# Side-chain changes in a nanobody against a molybdopterin biosynthesis enzyme

The target, a molybdopterin biosynthesis enzyme: MKFRIACIVLSDRAAAGEREDACLPIFRARLEPIYEIVRALVIPDEPAALQAELIDLADAERVDCILTSGGTGLAPRDRTPQATAAILDYEVPGIAEAIRAAALPRVRTAMLSRALAGVRHRTLIVNLPGSPRAVAESLDVFLPTLPHALELLSERPTDHA

The starting nanobody, numbered sequentially rather than by an antibody scheme: ELQLVESGGGLVQAGGSLTVSCAASGFTFSSSNMGWSRQAPGKERELVAAIFSSGIAPYADTVKGRFTISRDNAKNTLYLQMNSLKPEDTAMYYCAKRIQEGSTRYYYWGQGTQVTVSG

Here is the predicted structure of the unmutated complex.
């Protein structure tokens, strides 16, 4: 059975139909050879909407991994990291650190990213940048470790009643 | 068509209790994911509680143990019972319904009901 992944793009313009989203096709091309993409969503840049989707996917649908794209910079509506952090059990700081470190030689402004990664219950959640190129590059960094991370999470003991 | 009408807001003293309600129409209530959000002056709208068609009802950490979300499918009504209220709970409270159109999801919001906690 393939691990199950959900992808969420946060973009006000794409959600309103004012811009074609270019990030979901990249997720499909990179992930579908190995993983089952059970959801591929575009939502507006709204913290409450993101939190509702993350919780639904982690708690009700019980997906193995959620990848978000967008909302990780310094703009006023860039609230993805705060919204994500509020619903995590704990952070996995090394993923976002590795993504930023890999980007710095080419893109100095990568240091301004507030992206994070962490775990809710048995679901790994990773914030990615909003541009198609940055998404592709970020996936190159952490996808080699993703199968191991998901295996570790699938082996977590279940709480007793 | 689709309507969400909140009611039950008001002024309450710190430590008190209040129930807000959301009357829903224009959709199949029992199969919908719904929730409550709030927005205080100068703050971003934040999730307070949700109730999924599965029955799972998550809460924001700031309200866990004090607030209870529920719904009455026979009356098409969503409730938020708020106990041990604090001044920090002062906000406009909005009922929300998830909408999906293709790959796009967004939330339809009601007009809100004001809750003011004094003291």
């Amino acid at each position: 059975m393939k691990f199950r992944i959900a992808c969420i793009v946060l973009s006000d313009r794409a959600a309103a139909g004012e811009r074609e989203d270019a990030c979901l096709p990249i997720f499909r091309a990179r992930l579908e050879p190995i993983y089952e993409i059970v959801r591929a969503l575009v939502i507006p840049d709204e913290p409450a909407a993101l939190q509702a989707e993350l919780i639904d996917l982690a708690d009700a649908e019980r997906v193995d991994c959620i990848l978000t794209s967008g909302g990780t910079g310094l703009a006023p509506r860039d609230r993805t990291p705060q919204a994500t952090a509020a619903i995590l059990d704990y952070e996995v700081p090394g993923i976002a650190e590795a993504i930023r470190a890999a980007a710095l030689p080419r893109v100095r402004t990568a240091m301004l990213s507030r992206a994070l990664a962490g775990v809710r219950h048995r679901t790994l959640i990773v914030n990615l940048p909003g541009s198609p190129r940055a998404v592709a590059e970020s996936l190159d960094v952490f996808l080699p470790t993703l199968p191991h991370a998901l295996e570790l999470l699938s082996e977590r003991p279940t709480d007793h009643a | 068509e689709l309507q969400l009408v909140e009611s039950g807001g008001g002024l309450v003293q710190a430590g008190g209790s209040l129930t807000v309600s959301c009357a829903a129409s224009g959709f199949t209530f029992s199969s919908s994911n719904m929730g409550w959000s709030r927005q205080a002056p100068g703050k971003e709208r934040e999730l307070v509680a949700a109730i999924f068609s599965s029955g799972i009802a998550p809460y924001a950490d700031t309200v866990k143990g004090r607030f209870t979300i529920s719904r009455d499918n026979a009356k098409n009504t969503l409730y938020l019972q708020m106990n041990s209220l604090k001044p920090e709970d002062t906000a406009m409270y909005y009922c929300a319904k998830r909408i999906q159109e293709g790959s796009t999801r967004y939330y339809y919001w009601g007009q809100g009901t004001q809750v003011t906690v004094s003291g």

Every structure and effect described here was predicted, and none was measured.

## CDR3 and the target surface around it

The first candidate carried R98Y in the binder's CDR3, and the predicted effect was negative. R98 had formed salt bridges with E53 and D56 on a target helix, whereas the tyrosine variant could not be placed reliably. A neutral ring was probably a poor substitute for a positive charge beside this acidic patch.

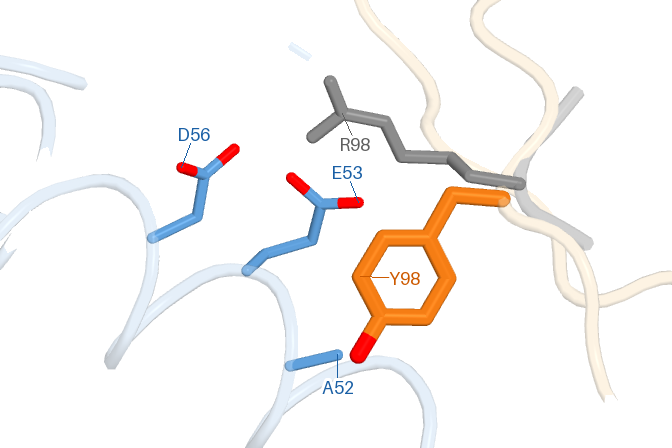
R98Y laid onto the earlier pose near target A52, E53 and D56, with the old side chain gray, the new one orange and target residues blue. Here and below, any dashes link polar atoms that lie close in one sampled model; the description keeps to bonds found in a majority of the models.

T104R, also in CDR3, had a positive predicted effect. Threonine had rested against target A15, while arginine hydrogen-bonded to the backbone of target A15 and A16 and lay against G17. Its long reach and hydrogen-bond donors plausibly suited the carbonyls exposed at this helix end. Although binder N33 lost its hydrogen bond to target D56, this candidate became the current lead.

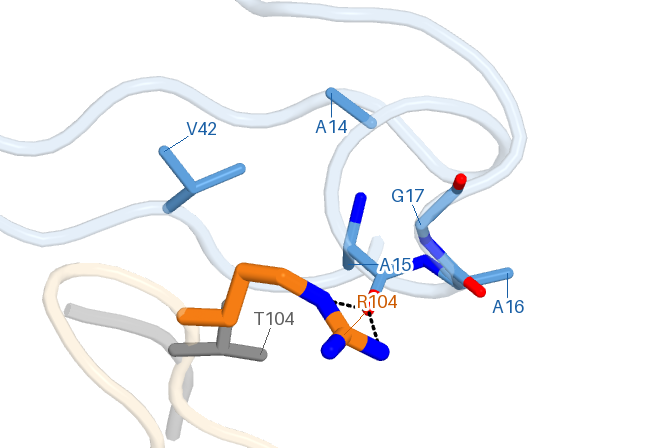
T104R with target A14, A15, A16 and G17.

For the neighbouring change S103G, the predicted effect was strongly negative. Serine had made a backbone-to-backbone hydrogen bond with V42 on a target strand, and with glycine no dependable complex emerged. Glycine can make the same bond, so added loop flexibility was a likelier cause than a missing bonding group.

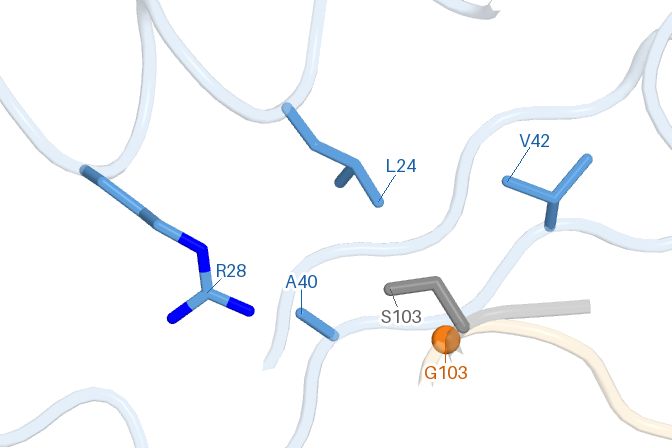
S103G with target L24, R28, A40 and V42.

R104H gave a large negative predicted effect. The arginine's bonds to the backbone of target A15 and A16 gave way to an uncertain binding mode. Histidine, shorter and mostly neutral, may have been unable to serve those carbonyls.

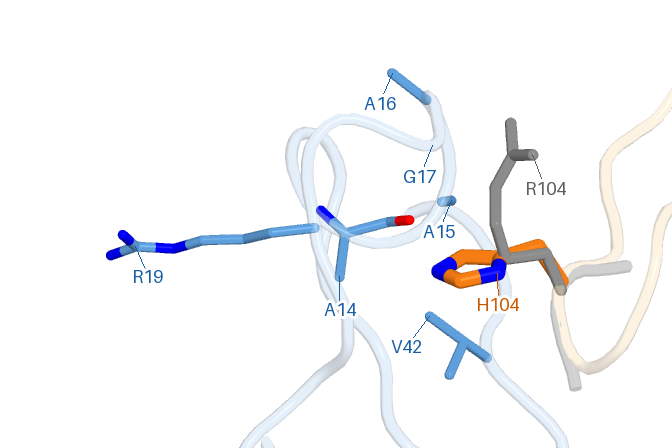
R104H beside target A15, A16, G17 and R19.

With R98K, the predicted effect was strongly negative. In the current lead, R98 paired with target E53, but the lysine variant had no well-defined position on the target. Positive charge alone thus seemed insufficient, and arginine's flat, branched guanidinium group probably mattered too.

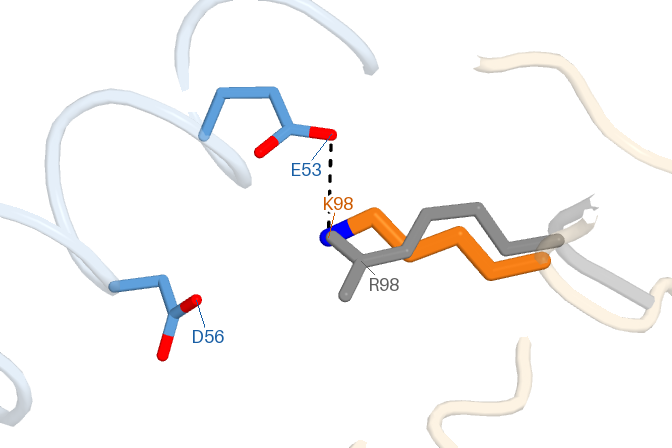
R98K with target E53 and D56.

The CDR3 change Y106E produced a strongly negative predicted effect. Y106 had only grazed target A15, so its contacts did not explain why the glutamate variant lacked a reliable placement. The ring may have supported the loop, or a negative charge may have been unwelcome near an acidic surface.

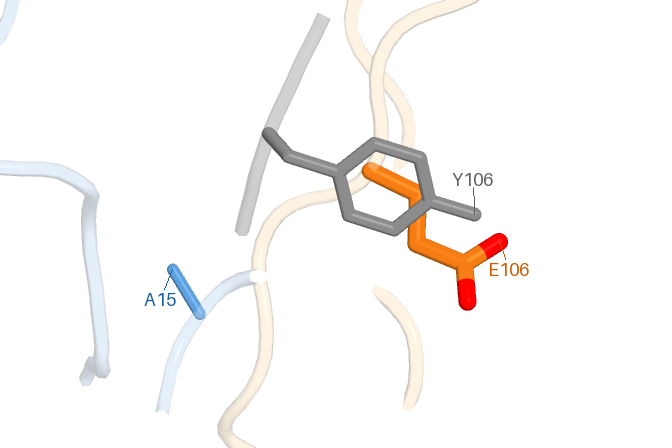
Y106E beside target A15.

The next candidate, R104E, had a large negative predicted effect. Where arginine had engaged target A15, A16 and G17, glutamate left the arrangement of the complex in doubt. A carboxylate cannot donate hydrogen bonds to carbonyls, which fitted the idea that this position needed a long donor.

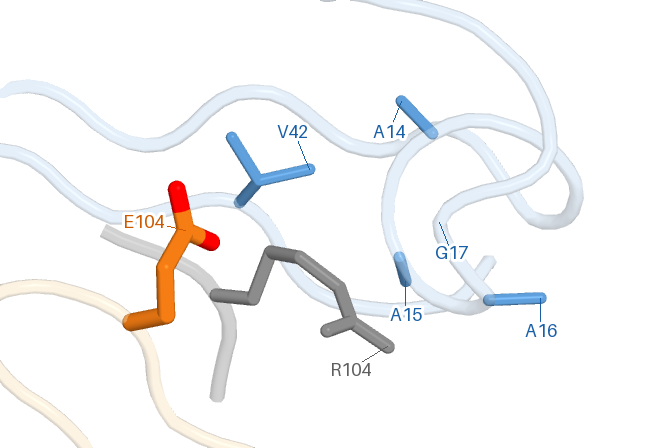
R104E laid onto the earlier pose, with target A15, A16 and G17.

## CDR2 at the end of the acidic helix

In CDR2, the predicted effect of I56Y was negative. Isoleucine had lightly brushed target I55, D59 and A60, while tyrosine pressed against D59 and hydrogen-bonded to it. The contacts alone did not explain the result, though a new polar bond may fail to repay the cost of displacing water.

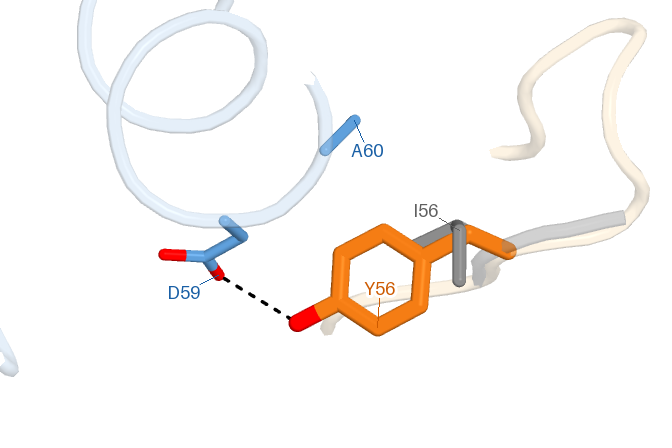
I56Y with target D59 and A60, the old binder laid onto the new pose.

## CDR3 along the target strand

R105K, in CDR3, had a strongly negative predicted effect. R105 had bonded through its backbone to target V42, leaned on L41 and E53, and formed a salt bridge with E53, all while close to the like charge of target R39. The lysine variant could not be positioned with confidence. It may have kept the repulsion while losing the fit that offset it.

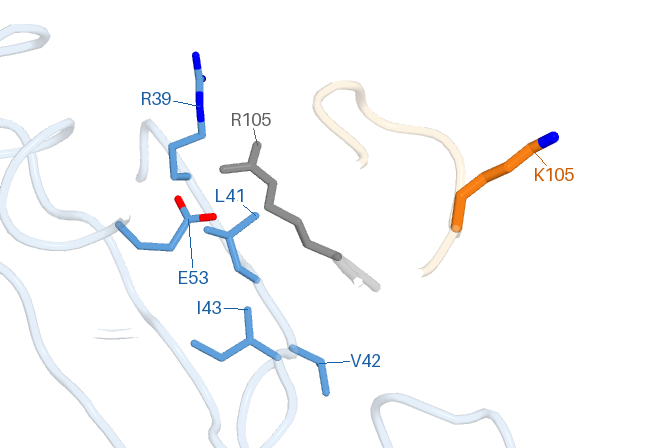
R105K laid onto the earlier pose, with target R39, L41, V42 and E53.

For S103R, the predicted effect was negative. Arginine preserved serine's backbone bond to target V42 and added contact with A40, but came close to the positive target R28. Elsewhere, binder I56 gained contact with target D59, and binder R104 lost its bond to target A16. Repulsion and that lost bond may have outweighed the extra packing.

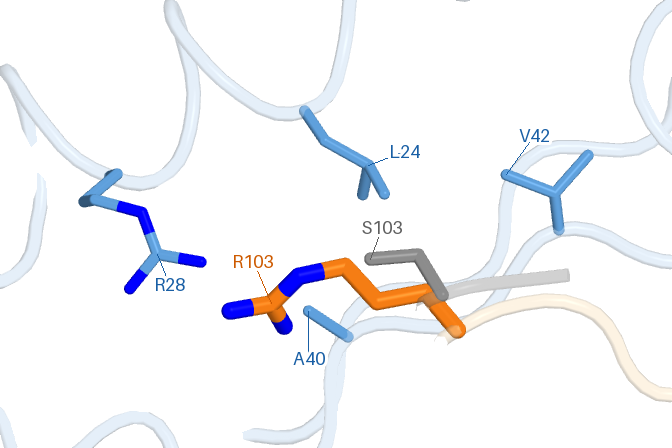
S103R with target L24, R28, A40 and V42.

A large negative predicted effect followed R105P. Arginine's contacts with target L41, V42 and E53 were replaced by no trustworthy arrangement. Proline lacks an amide hydrogen and restricts the backbone, so it probably disrupted pairing with the target strand.

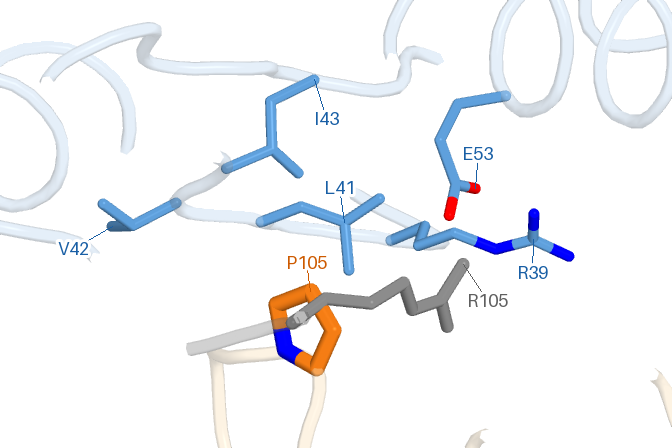
R105P with target R39, L41, V42 and E53.

S103W was negative in its predicted effect. The complex became too uncertain to show whether serine's backbone bond to target V42 survived. The rigid indole may have been too bulky for the space beside the strand.

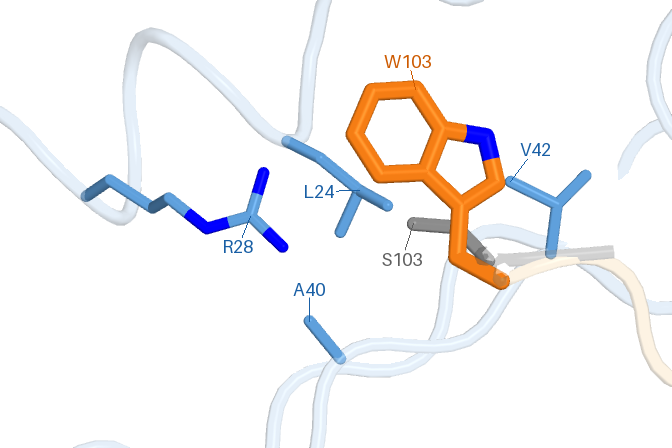
S103W with target L24, R28, A40 and V42.

## The helix face and the neighbouring strand

F52L, in CDR2, had a strongly positive predicted effect. Phenylalanine had touched target A52 and D56, while leucine touched only A52. In the framework, binder L47 gained packing and a backbone hydrogen bond with target E46, and in CDR2, P58 met target Q51. The smaller side chain seemingly let the nanobody settle more fully against the target. The current lead now carried F52L/T104R.

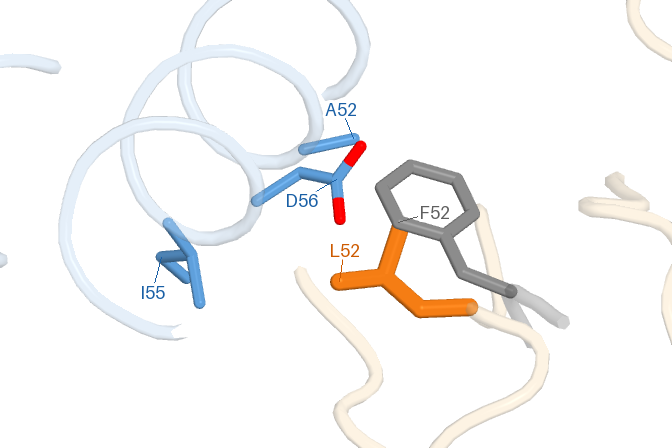
F52L with target A52, I55 and D56.

R105K was tried again on this lead, with a strongly negative predicted effect. Arginine had held the same contacts with target L41, V42 and E53, and lysine again left the binding mode unresolved. The change in CDR2 had apparently done nothing to accommodate it.

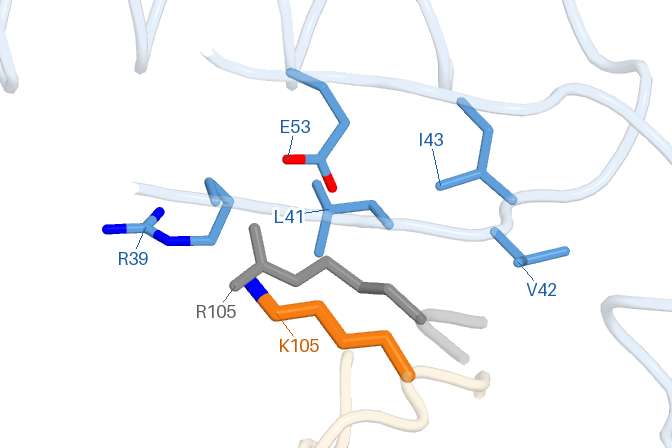
R105K laid onto the earlier pose, beside target R39, L41, V42 and E53.

The predicted effect of S103L was roughly neutral. Leucine kept the backbone bond to target V42 and added hydrophobic contact with target L24 and A40, without a clear gain, so serine stayed. The position seemed to tolerate a moderate uncharged side chain better than glycine's flexibility, arginine's charge or tryptophan's bulk.

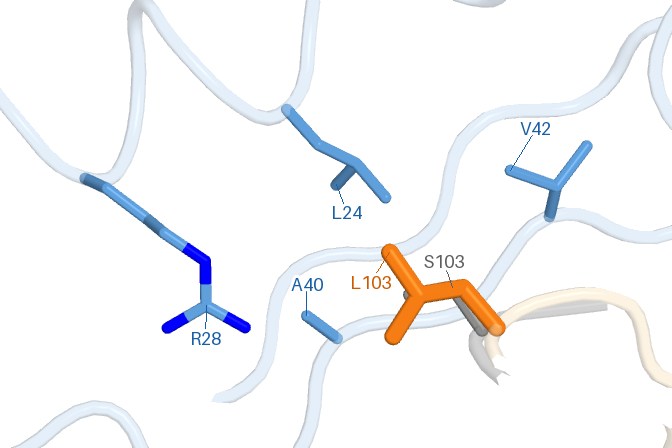
S103L with target L24, R28, A40 and V42.

Back in CDR2, L52Y brought a large negative predicted effect. Tyrosine reached target D56 as well as leucine's partner A52, and the nanobody shifted. Binder I56 gained contact with target A60, but binder L47 lost its hydrogen bond to target E46 and its packing with E46 and A49. As with phenylalanine, an aromatic ring here appeared to cost framework contacts.

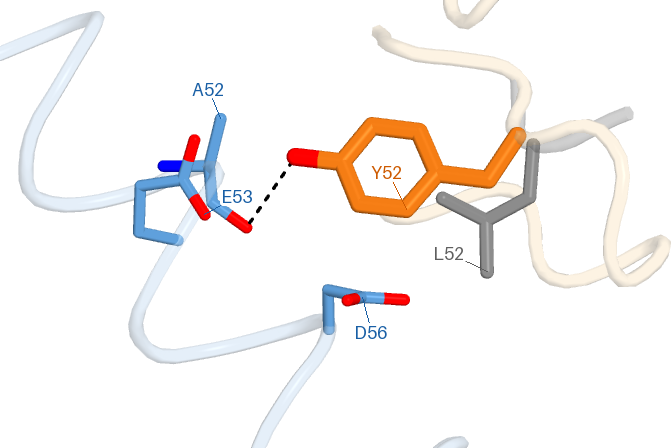
L52Y with target A52, E53 and D56, the old binder laid onto the new pose.

With R105A in CDR3, the predicted effect was positive. Alanine kept the backbone bond to target V42 but gave up the contact with L41 and the salt bridge with E53. It also removed a positive charge near target R39, although binder R98 now lay close to that residue, so relief of repulsion was at most a partial explanation. Taken with lysine and proline, the result suggested that backbone pairing mattered most here and that a long charged side chain carried a cost. The change was kept.

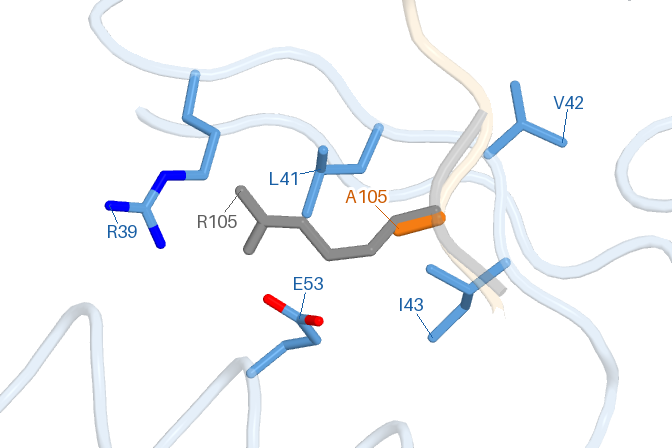
R105A with target R39, L41, V42 and E53.

## The interface as a whole

The best design overall carried F52L/T104R/R105A. Relative to the start, the predicted effect was strongly positive, and the interface was modelled with confidence.

Its sequence: ELQLVESGGGLVQAGGSLTVSCAASGFTFSSSNMGWSRQAPGKERELVAAILSSGIAPYADTVKGRFTISRDNAKNTLYLQMNSLKPEDTAMYYCAKRIQEGSRAYYYWGQGTQVTVSG

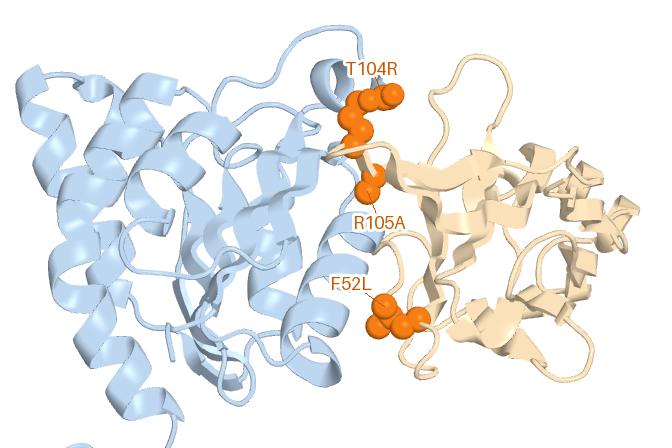
The whole final complex, with the target pale blue, the binder pale orange and the side chains of F52L/T104R/R105A as orange spheres.

The predictions favored a CDR3 that paired with target V42 through the backbone of binder positions 103 and 105. Serine or leucine suited 103, and alanine did best at 105. Two arginines supplied the key side-chain interactions, R98 with target E53 and R104 with the backbone around target A15. Against the helix bearing target A52, I55 and D56, the predictions preferred aliphatic residues, with leucine at binder position 52 and isoleucine at 56. The framework also took part, though it was never varied: binder L47 lay against target E46, A48 and A49, while binder E44 and D61 formed salt bridges with target R77 and R79, respectively.

On the binder, the predictions disfavored aromatic rings at 52 and 56, tyrosine or lysine at 98, and glycine, arginine or tryptophan at 103. They also argued against histidine or glutamate at 104, lysine or proline at 105, and glutamate in place of Y106.